The target is an (S)-ureidoglycine aminohydrolase cupin domain-containing protein from Pseudomonadota.

Target sequence: MSARYVKPLSTDGVLAGVAGGTPQEILLSGSGSTVTWPFLSAANGSVSCGIWESAPFSKFKTHPDEMEFCYVIEGTVKLTDKAGNCSTFQAGDAFIVEPGFDGIWESVTAVRKYFVIAKCEPAA

Starting antibody Fv, numbered sequentially along each chain: VH: QVQLVQSGAEVKKPGSSVKVSCKASGYNFTYAVTHWVRQAPGQGLEWIGYIFPLLGRLEYNQKFKDKATITADESTNTAYMELSSLRSEDTAVYYCARLDERSWYWGQGTLVTVSS VL: DIQMTQSPSTLSASVGDRVTITCSASSSVKRLHWYQQKPGKAPKLLIYTVWFLGSGVPARFSGSGSGTEFTLTISSLQPDDFATYYCHQNGKKPSTFGQGTKVEVK

Folding the sequences together gives this model.
Amino acid sequence: MSARYVKPLSTDGVLAGVAGGTPQEILLSGSGSTVTWPFLSAANGSVSCGIWESAPFSKFKTHPDEMEFCYVIEGTVKLTDKAGNCSTFQAGDAFIVEPGFDGIWESVTAVRKYFVIAKCEPAA
Amino acid sequence: QVQLVQSGAEVKKPGSSVKVSCKASGYNFTYAVTHWVRQAPGQGLEWIGYIFPLLGRLEYNQKFKDKATITADESTNTAYMELSSLRSEDTAVYYCARLDERSWYWGQGTLVTVSS
Amino acid sequence: DIQMTQSPSTLSASVGDRVTITCSASSSVKRLHWYQQKPGKAPKLLIYTVWFLGSGVPARFSGSGSGTEFTLTISSLQPDDFATYYCHQNGKKPSTFGQGTKVEVK
């Protein structure tokens, strides 16, 4: 049977997520503990999609060649760029972190989000 | 295109020093952590330390604290590692690497050979 | 220091085989990675944080484990997969690597 082309993003009936952490070098506050449910890895790992959770924490965030789409399911996220501009998102909000973002990710509360991360090709 | 390009191979005498460079491109060097790792011939990998230019943060593996000095020049997007008081057991390939939570980008390696 | 011990040290396999490599840590770690290295080349990230594929890594590679015991699996070995594999923890200082597992032609 061919692979299915439509997959729900839900943790209902799914095994416990994959526990993770934040490298100490970039951790600013909190434990940096995370849990991830990977639902898709496509294009030989260049595209990832799933659900992610964290406790309250903050870290430096930098990805020069990746974009990230986030939809906040629960909690509050604050992103601060290198110029000090803050953007705050809460449950029901969606946002994109473009390639080349340098700044701070803060989970102001415990956060749960949908994410899609894709490696971006350089402009032709 | 995230890239780290290291300086060329070096042949050094015991007691001398060597400075290996690692030029970064394709990302904001100041906002990234650069690690140094070595691999002696026929051996596994050993972590040496890192530098985070934004914060001036620097950490060493205790084993290498008196051997290696890691610096960065933000104006040229270049990390450096200097090895002092070279001994034959310092012969290894030395790599720089950019840490990303998701990806690691390695330099091509610099062979440092210490022989009398 | 957290010591990382890989098993086996050398593994002979044929194209198409399922290959399993184990990594034991001397104490619990959450940030464990797997690398592939070919002679004369820098290591290449395969798996980060136990389970997640690195960018550009084929789906035949997978990681599993928790606590002190971790596994890298190649579901169907390809000619490109004959290489040396290392596990790596960077959850506790100093960052440490396993001694390596060489996968070679049977």

All structures and binding outcomes here come from prediction, and none has been measured.

Q: Heavy-chain R102, in CDR-H3, forms a salt bridge with target E66 and rests against target I117. What does R102Y do?

A: Predicted affinity falls sharply, so the starting design remains the parent, the one on which the next trial builds. Tyrosine keeps the I117 contact but loses E66, while light-chain K30 gains contacts with target G21 and S33. The large aromatic side chain may fit poorly beside the acidic E66.

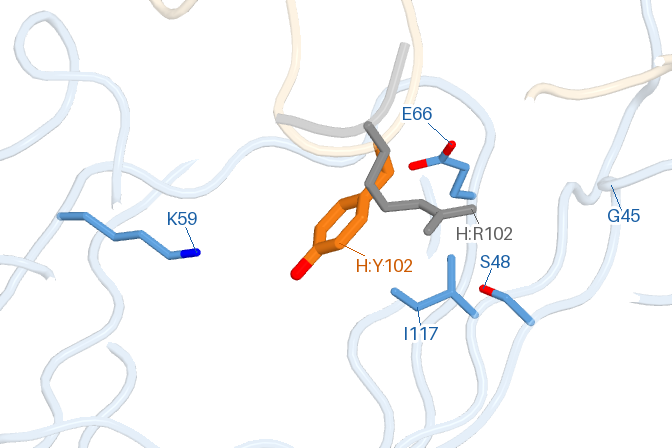
Heavy-chain R102Y, with the old side chain in gray, the new one in orange and target residues, including K59, E66 and I117, in blue. Dashes in these pictures mark polar contacts in a single prediction; only those that persist from model to model count as bonds in the text.

Q: Next door, heavy-chain E101 forms a salt bridge with target K59 and touches target P23 and I26. How does E101W fare?

A: The variant is predicted to bind far worse and is dropped. It has no reliable modelled pose from which to read contacts. A likely explanation is that tryptophan removes the charge partner of K59 while crowding the site.

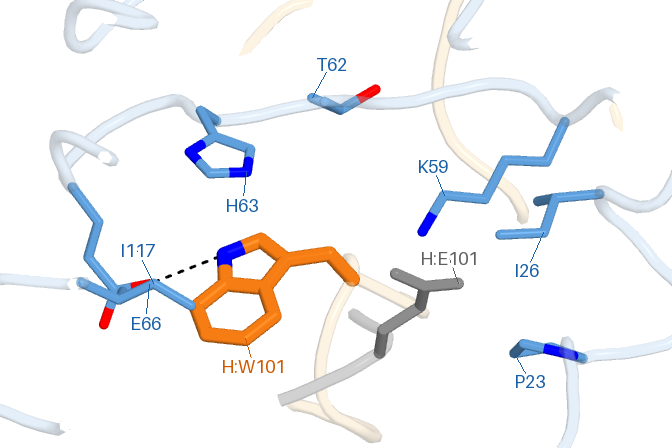
Heavy-chain E101W among target residues including P23, I26 and K59.

Q: Heavy-chain R57, in CDR-H2, hydrogen-bonds to the backbone of target E25. What follows from R57Y?

A: Computed binding goes down steeply, and the parent stands. The antibody can no longer be placed with confidence. Arginine is a long, flexible hydrogen-bond donor, and a stiffer tyrosine probably cannot reach the backbone in the same way.

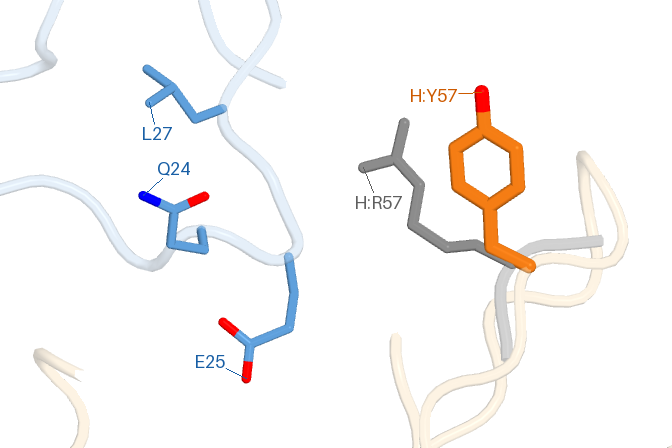
Heavy-chain R57Y, overlaid on the parent's pose beside target Q24, E25 and L27.

Q: Heavy-chain Y27 in CDR-H1 touches target P64, heavy-chain Y50 in CDR-H2 touches target E25, and heavy-chain E101 pairs with target K59. What happens with Y27H, Y50W and E101R together?

A: The combination is predicted to be very harmful, and none of it is kept. No dependable pose emerges. Arginine at 101 could repel the positively charged K59, but this trial cannot divide the blame among the three changes.

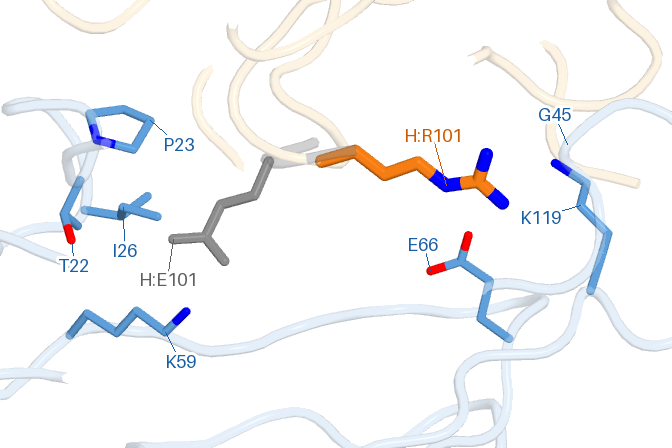
Heavy-chain E101R, overlaid on the parent's pose near target P23, I26, K59 and E66.

Q: Light-chain K92, in CDR-L3, makes no consistent contact with the target. What comes of reversing its charge with K92D?

A: Predicted affinity rises, and this variant becomes the parent. The aspartate makes no consistent contact either, and heavy-chain H35 loses its hydrogen bond to target E25. The contacts do not explain the gain, though a longer-range charge effect is possible.

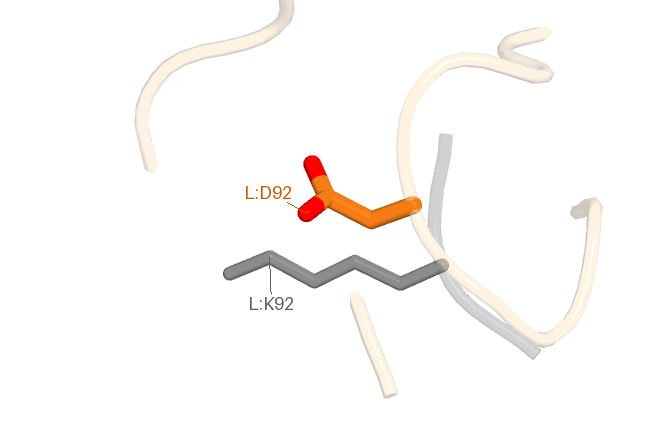
Light-chain K92D, with no target residue close enough to be drawn.

Q: Heavy-chain V33, in CDR-H1, lies against target E25. What is the effect of V33K?

A: Computed binding drops a long way, so valine stays. The variant's position on the target is uncertain. Lysine might seem a natural partner for glutamate, but heavy-chain H35 and Y50 also sit around E25, and there may be no room for a long, charged side chain.

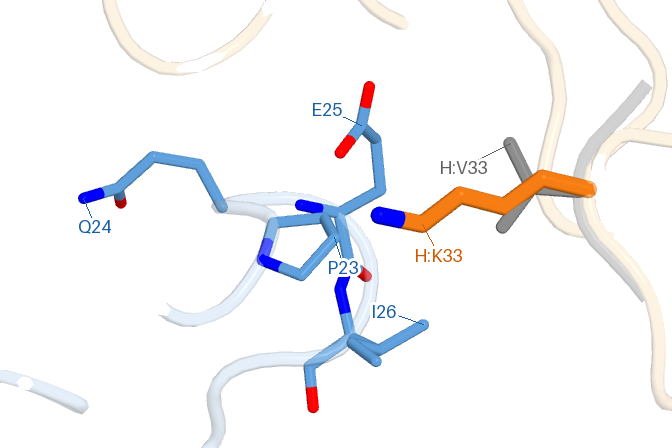
Heavy-chain V33K, overlaid on the parent's pose with target P23, Q24, E25 and I26.

Q: Heavy-chain Y50 leans on that same target E25. How does Y50N compare with the parent?

A: It is predicted to bind much worse and is set aside. The prediction settles on no clear pose. Asparagine is probably too small to replace the broad surface that the tyrosine ring offers E25.

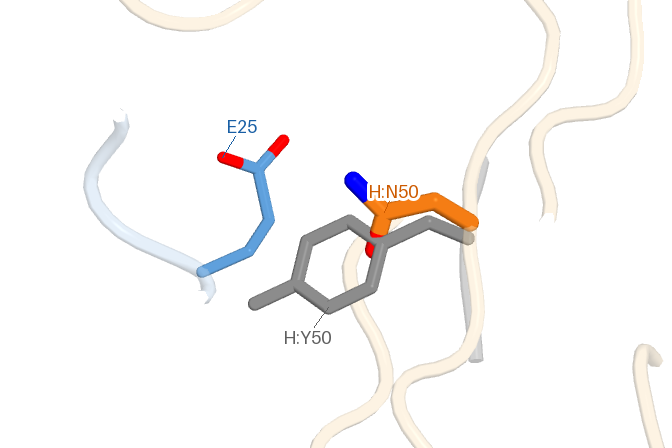
Heavy-chain Y50N, overlaid on the parent's pose next to target E25.

Q: In the parent, heavy-chain R102 still pairs with target E66 and touches target I117. What does R102H do?

A: Predicted affinity rises greatly, and R102H joins light-chain K92D in the parent. The histidine itself holds no steady contact, but the interface shifts around it. Heavy-chain H35 regains its hydrogen bond to target E25, and heavy-chain L99 meets target P23 and E25. Meanwhile, heavy-chain F52 lets go of target E25 and I26, and heavy-chain E101 leaves target P23.

The salt bridge to E66 is evidently dispensable in the model. Histidine is smaller than both arginine and tyrosine, which may let CDR-H3 settle more comfortably.

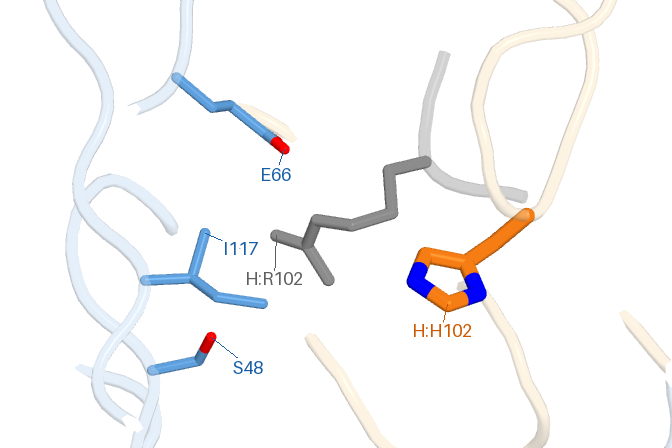
Heavy-chain R102H beside target S48, E66 and I117.

Q: Heavy-chain W104 in CDR-H3 has no lasting target contact. Light-chain R31 in CDR-L1 lies along target G21, T22 and P23, hydrogen-bonding to the G21 backbone, and light-chain G91 in CDR-L3 only grazes target Q24. What results from combining W104S, R31D and G91V?

A: Together they are predicted to be helpful, and all three pass into the parent. Light-chain D31 touches target G20, keeps a hydrogen bond to the G21 backbone and bonds backbone to backbone with target A19. Light-chain V91 rests on G21 and T22 and makes its own backbone hydrogen bond with Q24. Heavy-chain S104 has no regular partner on the target.

Elsewhere on the heavy chain, E101 gains contact with target P23 and I26, and H102 with target E66, while H35 loses its packing against target E25 and L99 leaves target P23 and E25. A closer light-chain fit along the target backbone may explain the gain, but no single change can take the credit.

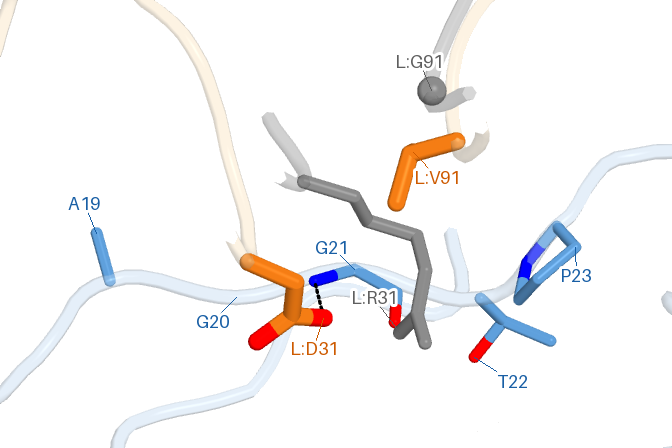
Light-chain R31D and G91V alongside target A19, G20, G21, T22 and P23.

Q: Light-chain L53, in CDR-L2, touches target S41 and hydrogen-bonds to it through its own backbone. How does L53H turn out?

A: Computed binding stays about level, and the parent keeps leucine. Histidine preserves both contacts and adds a hydrogen bond to S41. That bond may do little more than replace one with water.

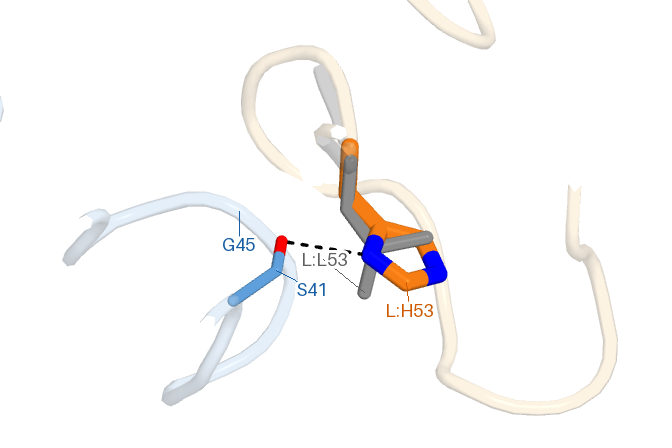
Light-chain L53H near target S41 and G45.

Q: Heavy-chain L54, in CDR-H2, sits against target F60. What about L54F?

A: The change is predicted to be harmless but brings no clear gain, so it is not kept. Phenylalanine also meets F60, and heavy-chain L55 picks up target L28. Either hydrophobic side chain seems able to cover the F60 ring.

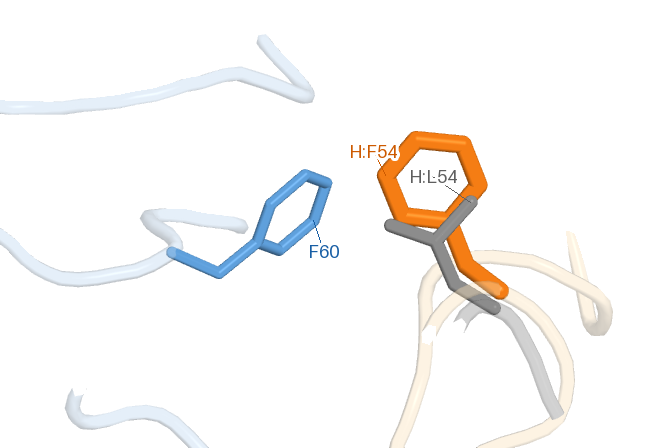
Heavy-chain L54F next to target F60.

Q: Light-chain N90, in CDR-L3, hydrogen-bonds to target E25. What happens with N90S?

A: Predicted affinity hardly moves, leaving the parent in place. Serine only brushes target P23 and E25. Heavy-chain E101 loses P23, and light-chain D31 loses its contact with target G20 and its bond to target G21. These losses appear to cost little, perhaps because other residues still hold this stretch of the target.

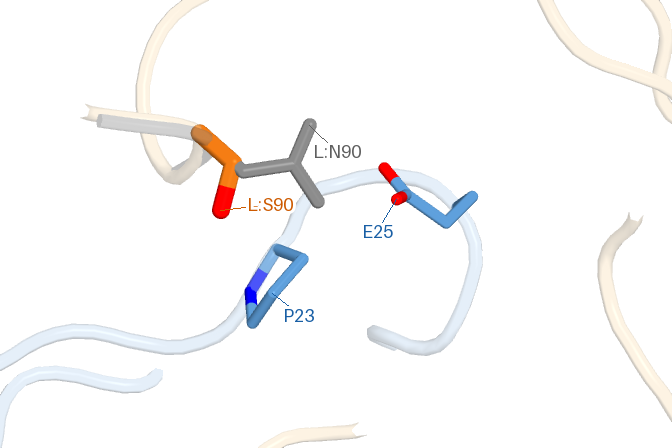
Light-chain N90S with target P23 and E25.

Q: Light-chain S55, in CDR-L2, makes only glancing contact with target N44, G45 and K119. What does S55I bring?

A: The variant is predicted to bind about as well as the parent and is not carried forward. Isoleucine lies against target S46 and K119. Both are polar, so they probably offer a hydrophobic side chain little reward.

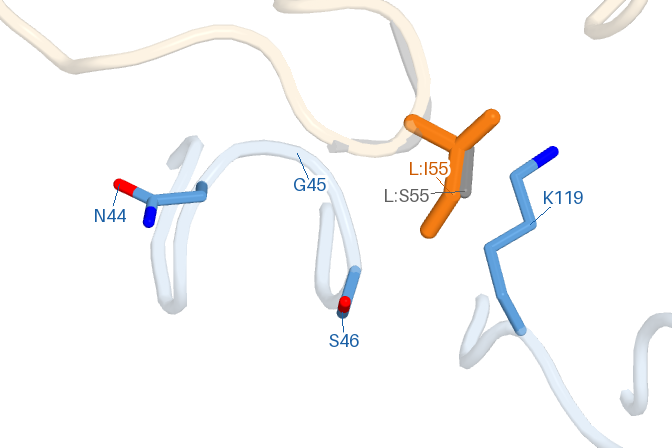
Light-chain S55I near target N44, G45, S46 and K119.

Q: Heavy-chain L55, in CDR-H2, contacts target F60. How does L55I fare?

A: Computed binding is essentially unchanged, and the parent is retained. Isoleucine still reaches F60, although heavy-chain Y31 loses that contact and heavy-chain H102 no longer presses against target E66. Hydrophobic character may matter more here than where the side chain branches.

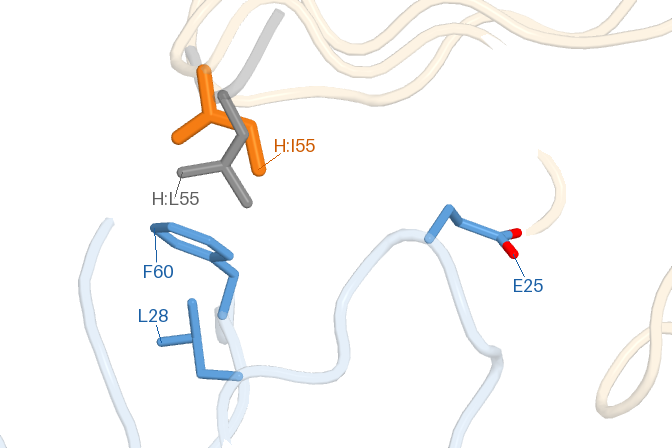
Heavy-chain L55I with target E25, L28 and F60.

The best design overall comes from the ninth trial. It carries heavy-chain R102H and W104S with light-chain R31D, G91V and K92D. Its interface is modelled with confidence, and it is predicted to bind far better than the start.

Final sequence: VH: QVQLVQSGAEVKKPGSSVKVSCKASGYNFTYAVTHWVRQAPGQGLEWIGYIFPLLGRLEYNQKFKDKATITADESTNTAYMELSSLRSEDTAVYYCARLDEHSSYWGQGTLVTVSS VL: DIQMTQSPSTLSASVGDRVTITCSASSSVKDLHWYQQKPGKAPKLLIYTVWFLGSGVPARFSGSGSGTEFTLTISSLQPDDFATYYCHQNVDKPSTFGQGTKVEVK

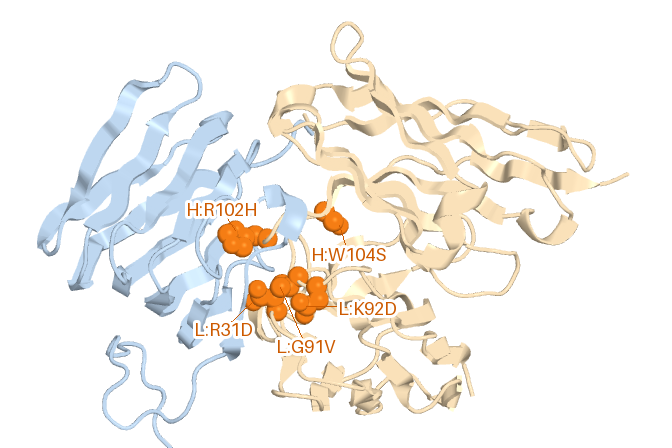
The whole final complex, with the target in pale blue, the binder in pale orange and the side chains that differ from the start as orange spheres.

The predictions favor a binder that surrounds target E25. On the heavy chain, that means a compact V33, an aromatic Y50, a hydrogen bond from H35 and a long donor, R57, reaching the nearby backbone. Light-chain K93 adds a salt bridge to E25. In CDR-H3, they favor an acidic heavy-chain 101 facing target K59, and histidine over arginine or tyrosine at heavy-chain 102, beside target E66 and I117.

Light-chain D31 and V91 follow the target from A19 to Q24 and are favored as a set with heavy-chain S104. Aspartate is preferred to lysine at light-chain 92, despite having no steady contact. Hydrophobic residues at heavy-chain 54 and 55 cover target F60 with some latitude in shape. Light-chain W51 and F52 cover the strand around target P38, though no trial tests them.

The predictions argue against tryptophan at heavy-chain 101, lysine at heavy-chain 33, a small polar residue at heavy-chain 50 and tyrosine at heavy-chain 57 or 102. Added contacts at light-chain 53 and 55 bring no clear computed benefit.